Scientist: The target is a (2Fe-2S)-binding protein from Cyanophyceae: MTHSSNSQSKPSHPSRRSLLRYMAGGSLGAIAMVFSRPQPAAAQDLEELCSTFPQNSRCLDYLPGVQALDAAGEAIAVDAFLPTTTPGIPQPVQGLPNVTYLVIQEGPAIAPYGLRPVCPHRGCAVIWQADQNRFACPCHGSKFDAQGRVLRGPARKPLPLVTVVERQNQIRLVDRAPSIDPR

The starting minibinder is: NEEIERAERKFMRAAEEEFWAIAKILDGIMQAAGASIEQEFEVYKKVKKAVMARARERWKPIKKILEEQQ

Here is the predicted structure of the unmutated complex.
């Protein structure tokens, strides 16, 4: 029986902070080691950089956030997805805790932001009304256009945003608004 | 008032484009200097903050002129 060499043997790297904080658990003289390893510092730094500044050259091959999924929970491939879209008609996707609406631009192209369907007035879920090309809040009647801008109050702010990065034929959803509202 | 808000968004978007032009130059400089990811992130934050703060300063008198034309 041939054995395969395991190049994945990991040395134990307790971080100094993790080791100190978690060794206090357990019985006398035995300390339950906390075993959530921190991510390597470079990966955490890259996630933060590429979530905040996705156009940085270090981010070209880095996939920030989470992958957008279709209604069936399957990964969305951009090249198969875009031909099914119509500019100006937002597309609901999964991946974050709540539904995200992708904004579809001429091309078609996916905008570098997505919409949270949460009314900024009182936090009610808004719905897309395809026959009227708008989002409507059922709670107090606010209306928003396909980019989430206010058409009618009482809401006074546009729909909240997430950051959207298209990379390697994937749609990446980052639960952080773009640093500048691009609308 | 909606026209002024739209003009402000356009102005601030142009400022973000200016930031990305600066960032491209900084990216090349920092790569040549061997900057870490953390160093580059901190530089980007500081430069973007400065660019956007200056854009807000520059927008104020423009906004005042536009409001007087209303």
């Amino acid at each position: 029986m041939t054995h395969s060499s395991n190049s994945q043997s990991k040395p134990s790297h307790p971080s100094r902070r993790s080791l100190l904080r978690y060794m206090a658990g357990g019985s006398l003289g035995a300390i339950a080691m906390v075993f959530s390893r921190p991510q390597p510092a470079a990966a955490q730094d890259l996630e933060e950089l590429c979530s905040t500044f996705p156009q940085n050259s270090r981010c070209l091959d880095y996939l920030p956030g989470v992958q957008a999924l279709d209604a069936a929970g399957e990964a969305i491939a951009v090249d198969a997805f875009l031909p099914t879209t119509t500019p100006g008609i937002p597309q609901p996707v999964q991946g974050l805790p709540n539904v995200t609406y992708l904004v579809i631009q001429e091309g078609p192209a996916i905008a570098p932001y997505g919409l949270r369907p949460v009314c900024p007035h009182r936090g009610c879920a808004v719905i897309w009304q395809a026959d009227q090309n708008r989002f409507a809040c059922p709670c107090h009647g606010s209306k928003f256009d396909a980019q989430g801008r206010v058409l009618r109050g009482p809401a006074r702010k546009p729909l909240p945003l997430v950051t959207v990065v298209e990379r390697q034929n994937q749609i990446r959803l980052v639960d952080r608004a773009p640093s500048i509202d691009p609308r | 008032n909606e026209e002024i808000e739209r003009a402000e968004r356009k102005f601030m978007r142009a400022a973000e484009e200016e930031f990305w032009a600066i960032a491209k130059i900084l990216d090349g400089i920092m790569q040549a200097a061997g900057a870490s990811i953390e160093q580059e992130f901190e530089v980007y934050k500081k430069v973007k903050k400065a660019v956007m703060a200056r854009a807000r300063e520059r927008w104020k008198p423009i906004k005042k002129i536009l409001e007087e034309q209303q």

All structures and changes in binding here are computed predictions, not measurements.

How would binding shift if the binder took on F41R?

Colleague: It would likely weaken. F41, on the binder's second helix, lies against target E48, L49, T52 and F53. The variant cannot be placed reliably, but a charged side chain plausibly suits that largely nonpolar patch poorly. The starting design remains the incumbent.

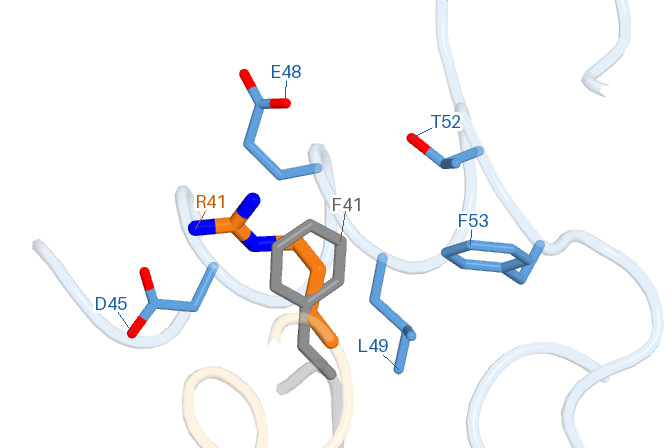
F41R beside target E48, L49, T52 and F53, with the old side chain gray, the new one orange and target residues blue. Each close-up shows one of several predicted models, with close polar atoms joined by dashes; the text goes by what most predictions agree on, which may be fewer bonds.

Scientist: I'm deciding whether to order F19M with K45W. Does it bind better or worse than the incumbent?

Colleague: Worse, by prediction. Binder F19, on the first helix, and K45, on the second, both touch target F53. Reshaping both may spoil the fit around that ring, though there is no dependable structure to show which swap matters.

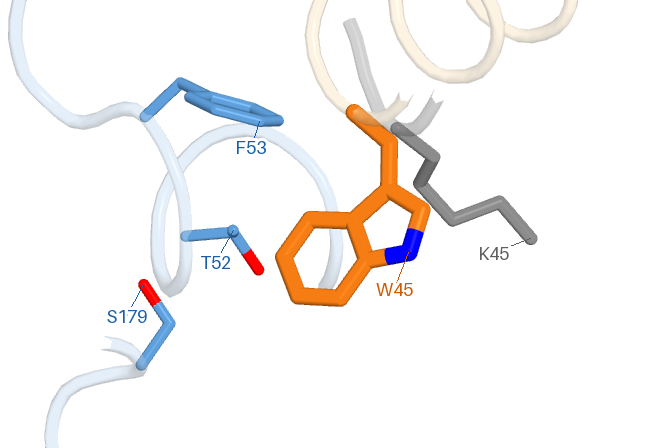
K45W near target T52, F53 and S179.

Scientist: Rate R13V with I37D as positive, negative or null for affinity.

Colleague: Negative, most likely. Binder R13, on the first helix, hydrogen-bonds to the backbone of target P182. Binder I37, on the second, nestles among target D45, L46, L49 and R58. The new contacts are uncertain. An aspartate beside leucines and another acid looks unfavorable, but valine also cannot make arginine's side-chain hydrogen bonds.

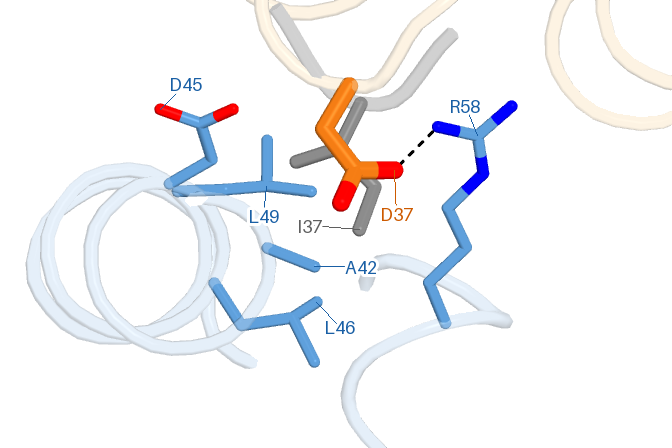
I37D among target D45, L46, L49 and R58.

Scientist: Would I37M with F41Y be a stronger or weaker candidate?

Colleague: Weaker, the prediction suggests. Binder I37 and F41 share target L49, and changing both leaves no convincing bound arrangement. Methionine is more flexible and tyrosine adds a hydroxyl, but these mild changes offer no clear explanation.

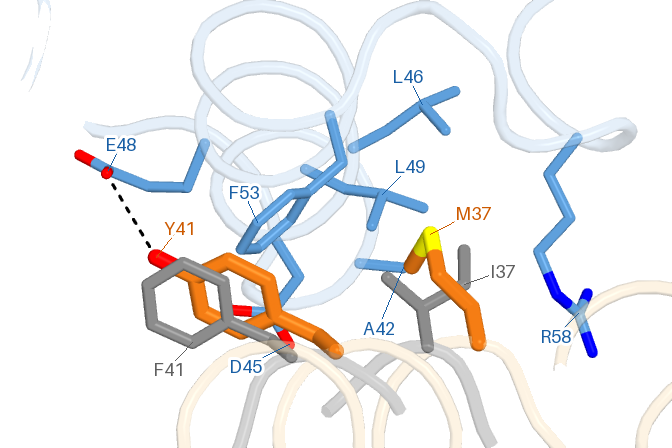
I37M and F41Y near target L46, E48, L49 and F53.

Scientist: Is the A35R variant a stronger or weaker binder than the incumbent?

Colleague: Weaker, as modelled. A35, in the loop between the binder's helices, hydrogen-bonds through its backbone to target R58. Where the variant sits is unclear, though a second arginine could repel or crowd the target's.

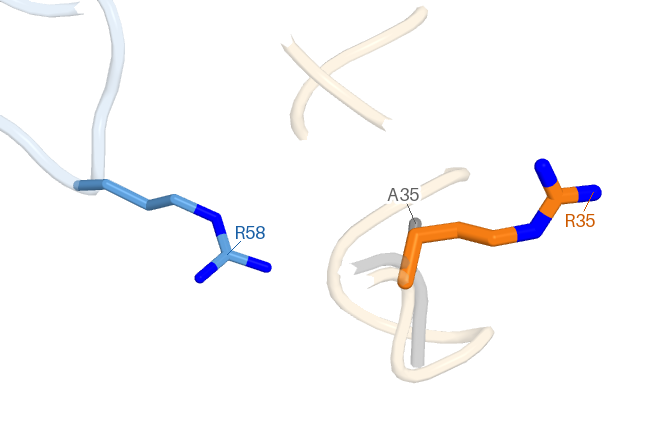
A35R beside target R58.

Scientist: What would W20L with D27E do to binding?

Colleague: It would probably strengthen it, so this variant becomes the incumbent. Both swaps are on the first helix. W20 rests on target F53 and Q55, whereas L20 meets target I180. E27 keeps the aspartate's hydrogen bonds to the side chain and backbone of target S57, and also lies against target N56. Meanwhile, binder Y44 shifts its packing from target N56 to L49, and binder K48 leaves target F53 and gains a bond to the backbone of target S179. Less bulk and a longer acid may let the helices settle better, but neither swap can take the credit alone.

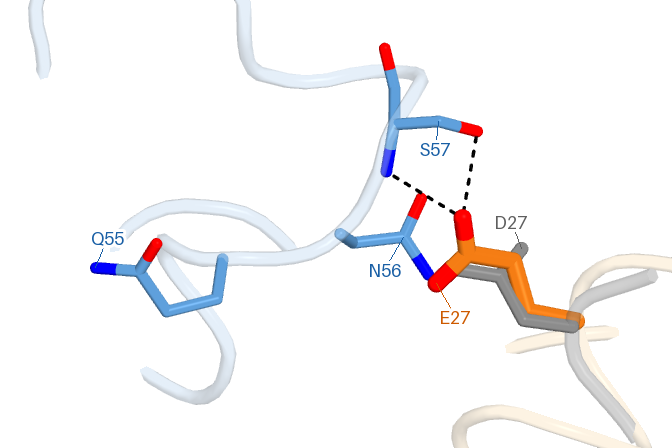
D27E near target Q55, N56 and S57, with the old binder laid onto the new pose.

Scientist: Suppose I order F19M with I37S. Is binding better or worse?

Colleague: Far worse, in the prediction, with no trustworthy placement. Binder F19 gives up the ring that meets target F53, and a small polar serine replaces the isoleucine covering target L46 and L49. Lost nonpolar packing at either site could be responsible.

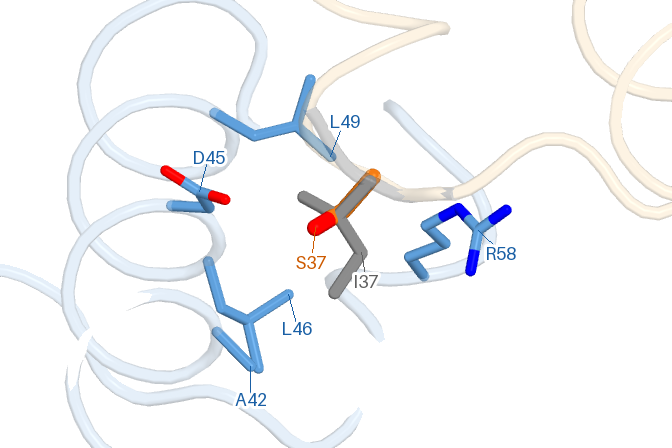
I37S near target D45, L46, L49 and R58, laid onto the earlier design's pose.

Scientist: Is Q39M with E40F positive, negative or null for affinity?

Colleague: Strongly negative, most likely. On the binder's second helix, Q39 has no lasting target contact, but E40 hydrogen-bonds to target N56 and forms a salt bridge with target R58. Phenylalanine can do neither. That makes E40F the likelier cause, although the swaps come together and the variant's position is unresolved.

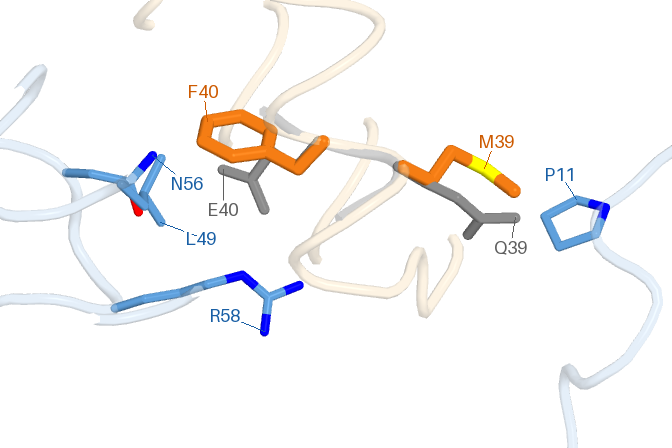
E40F and Q39M near target L49, N56 and R58, laid onto the earlier design's pose.

Scientist: Does E27P with F41N make a stronger or weaker candidate?

Colleague: A much weaker one is predicted, and no reliable complex emerges. Proline cannot reproduce binder E27's bonds to target S57 and may distort the first helix. Asparagine offers little in place of the ring against target L49 and F53. Either could be costly.

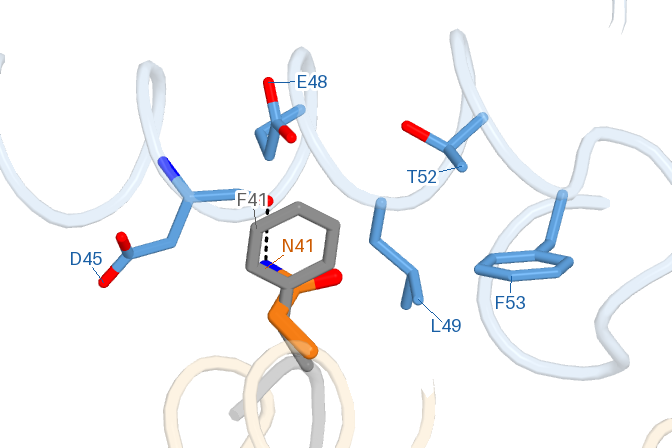
F41N near target E48, L49, T52 and F53.

Scientist: Is E17Y with F41A stronger or weaker than the incumbent?

Colleague: Weaker, as computed. On the binder's first helix, E17 only grazes target I180, while Y17 rests against it. However, A41 keeps only target L49, losing E48, T52 and F53, and binder E27 stops packing against target S57. The added contact apparently fails to repay those losses.

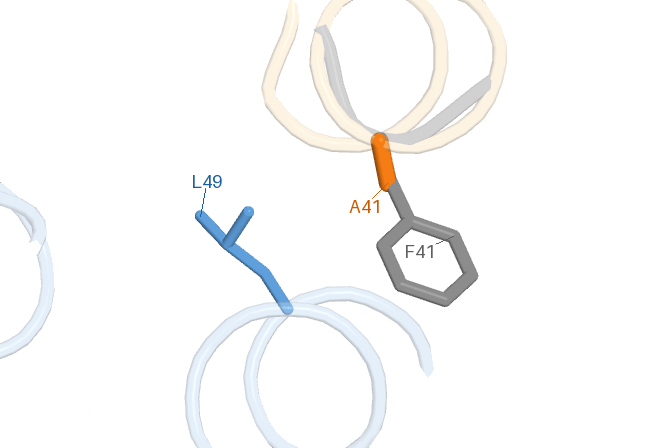
F41A beside target L49, with the old binder laid onto the new pose.

Scientist: How would binding shift with R13H and K24R?

Colleague: It would probably not shift, so the incumbent stays. In it, binder R13 only skims target I180, D181 and R183, whereas H13 leans on target P182. Further along the first helix, K24 hydrogen-bonds to the backbone of target Q55, while R24 finds no regular partner. Binder E40 adds packing against target R58. These changes may cancel, or each may matter little.

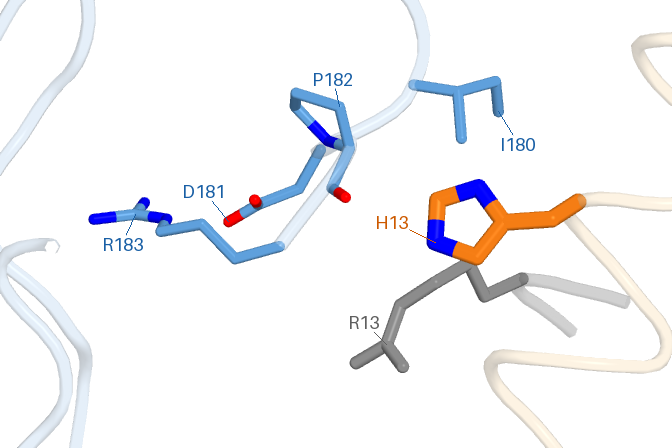
R13H near target I180, D181, P182 and R183.

Scientist: I'm considering ordering E16N. Does it bind better or worse?

Colleague: Better; predicted binding improves, and this variant is the new incumbent. Either side chain at this first-helix position touches target I180. Elsewhere, binder E40 gains packing against target R58, and binder K48 loses its bond to the backbone of target S179. Those contacts don't clearly explain the gain. One possibility is that removing a negative charge near target D181 helps.

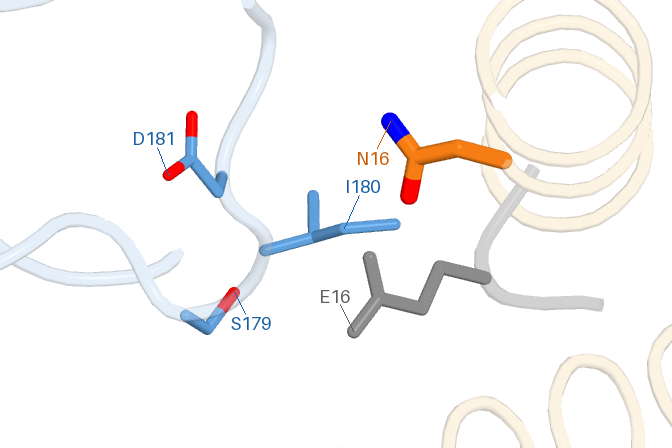
E16N near target S179, I180 and D181.

Scientist: How do you rate E40T with F41D for affinity?

Colleague: Very negative, most likely, with no credible bound position. Threonine cannot replace binder E40's salt bridge to target R58. Aspartate removes the ring from target L49 and F53 and would bring a like charge toward target E48. Both swaps may contribute.

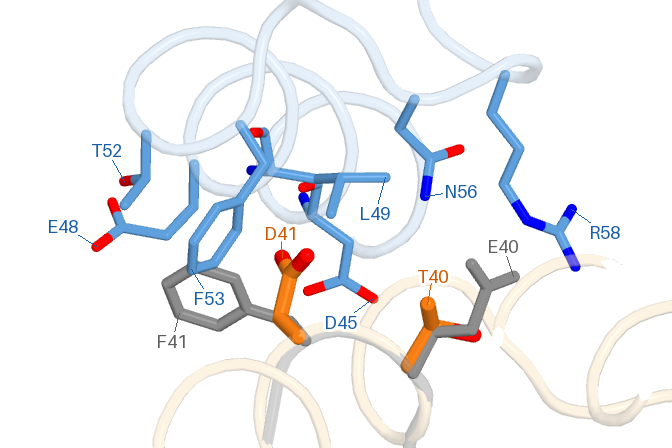
F41D and E40T near target E48, L49, F53, N56 and R58, laid onto the earlier design's pose.

Scientist: Would M12W be a stronger or weaker candidate?

Colleague: Neither; it is predicted to be equivalent and isn't kept. M12, on the binder's first helix, just brushes target I180, and tryptophan makes no consistent contact. Binder R13 loses a bond to the backbone of target R183, while binder K48 switches from the side chain of target S179 to its backbone. Position 12 seems too peripheral for extra bulk to help.

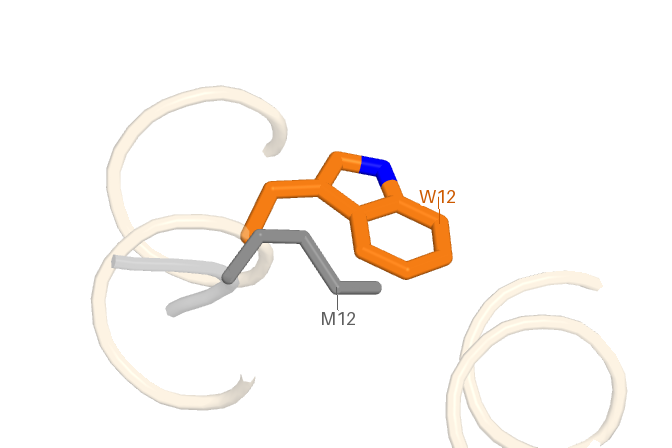
M12W, with no target residue close enough to be drawn.

Scientist: Is E38Q with Y44L a stronger or weaker binder than the incumbent?

Colleague: Stronger, by prediction, and both second-helix swaps carry forward. Binder E38 sits near the like charge of target D45, whereas neutral Q38 lightly touches target D45 and E48, which may relieve repulsion. Binder Y44 contacts target L49 and F53 and hydrogen-bonds to target N56; leucine keeps only F53. Binder E27 now bonds to target N56, perhaps compensating, though it loses packing against target S57. The two swaps' contributions can't be separated.

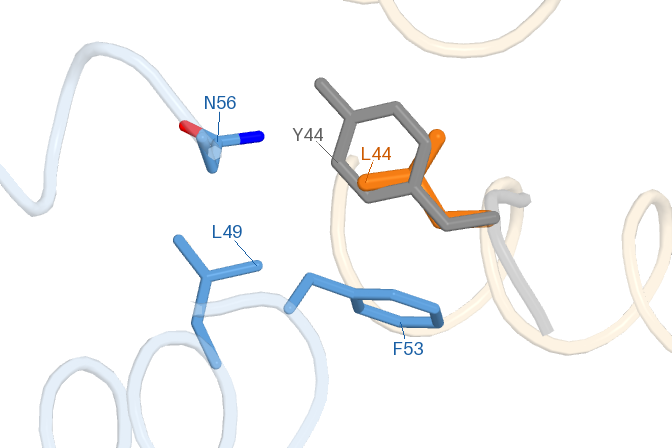
Y44L near target L49, F53 and N56.

Scientist: How would binding respond to N16E with I37P?

Colleague: It would likely weaken. Binder residue 16 still touches target I180, but the swap undoes an earlier gain. P37 keeps target D45, L46 and R58 while losing L49. Binder K45 also leaves target F53, although binder Q31 gains a hydrogen bond to target N56. The restored charge and the thinner packing are both plausible causes.

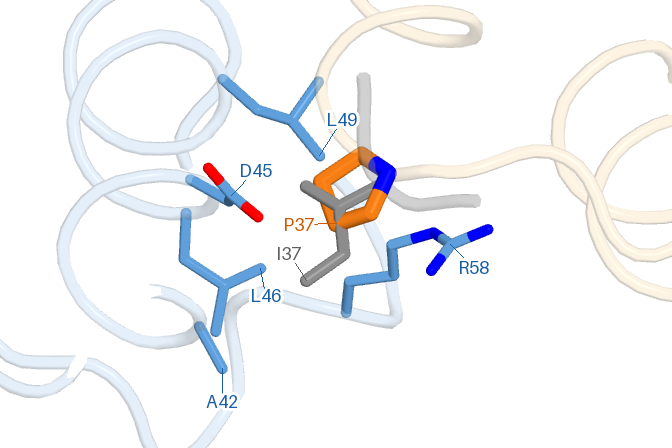
I37P among target D45, L46, L49 and R58.

Scientist: If I order F41Y alone, should I expect better or worse binding?

Colleague: Neither; expect about the same, so the incumbent keeps F41. Tyrosine preserves the packing against target E48, L49, T52 and F53 and adds a hydrogen bond to E48. Binder K24 and E27 also regain contacts with target Q55 and S57, respectively. The new bonds may merely replace bonds to water. This casts suspicion on I37M in the earlier pairing, though the surrounding binder differs.

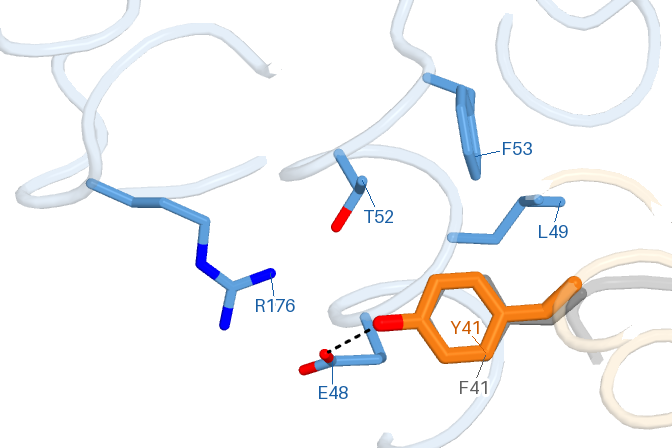
F41Y near target E48, L49, T52 and F53.

Scientist: Rate F41I with M52Q as positive, negative or null for affinity.

Colleague: Null, most likely, and neither swap is kept. Binder I41 holds target E48 and L49 but loses T52 and F53. Further along the second helix, M52 rests on target I180, whereas Q52 scarcely reaches it or S179. The binder repositions: its N16 bonds to the backbone of target D181, its F19 meets target I180, and its K45 forms a salt bridge with target E48. These gains may offset the lost packing.

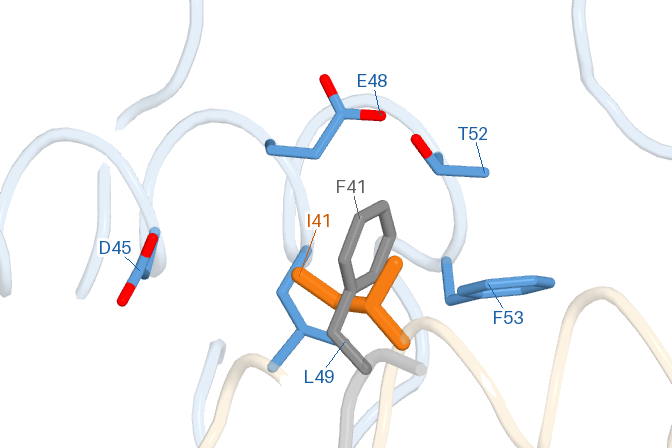
F41I near target E48, L49, T52 and F53.

Scientist: Which design ranks best overall?

Colleague: The one carrying E16N, W20L, D27E, E38Q and Y44L. It is predicted to bind far better than the start, with a confidently modelled interface.

Its sequence is: NEEIERAERKFMRAANEEFLAIAKILEGIMQAAGASIQQEFEVLKKVKKAVMARARERWKPIKKILEEQQ

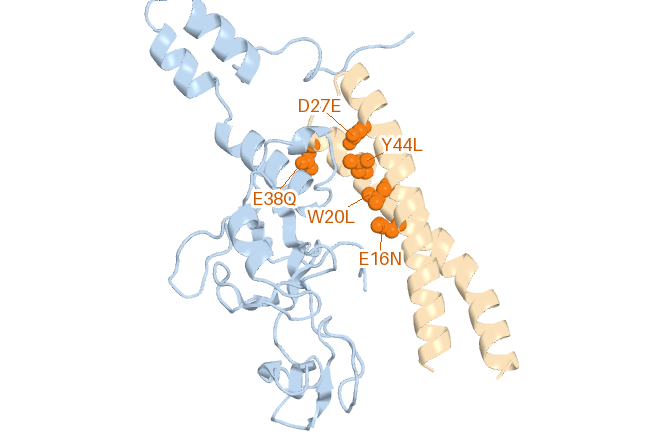
The final complex, with the target pale blue, the binder pale orange and side chains that differ from the start as orange spheres.

Scientist: What does this target want from a binder?

Colleague: The predictions favor substantial nonpolar side chains over target L46, L49 and F53. That means isoleucine at binder position 37 and phenylalanine or tyrosine at 41, where isoleucine is also tolerated alongside M52Q. Binder F19, L44 and K45 surround target F53, while binder N16, K48 and M52 meet target I180.

They also favor polar partners for target N56, S57 and R58: glutamates at binder positions 27 and 40, supported by Q31 and the backbone of A35. Near target D181 and D45, the preference appears to be for neutral amides at binder positions 16 and 38. Leucines serve at 20 and 44, although the evidence for them, as for E27 and Q38, comes from paired swaps.

The predictions discourage arginine at binder position 35 or 41. With less certainty about individual causes, they also discourage small or polar residues at 37 and 41, proline at 27, and giving up the salt bridge between binder E40 and target R58.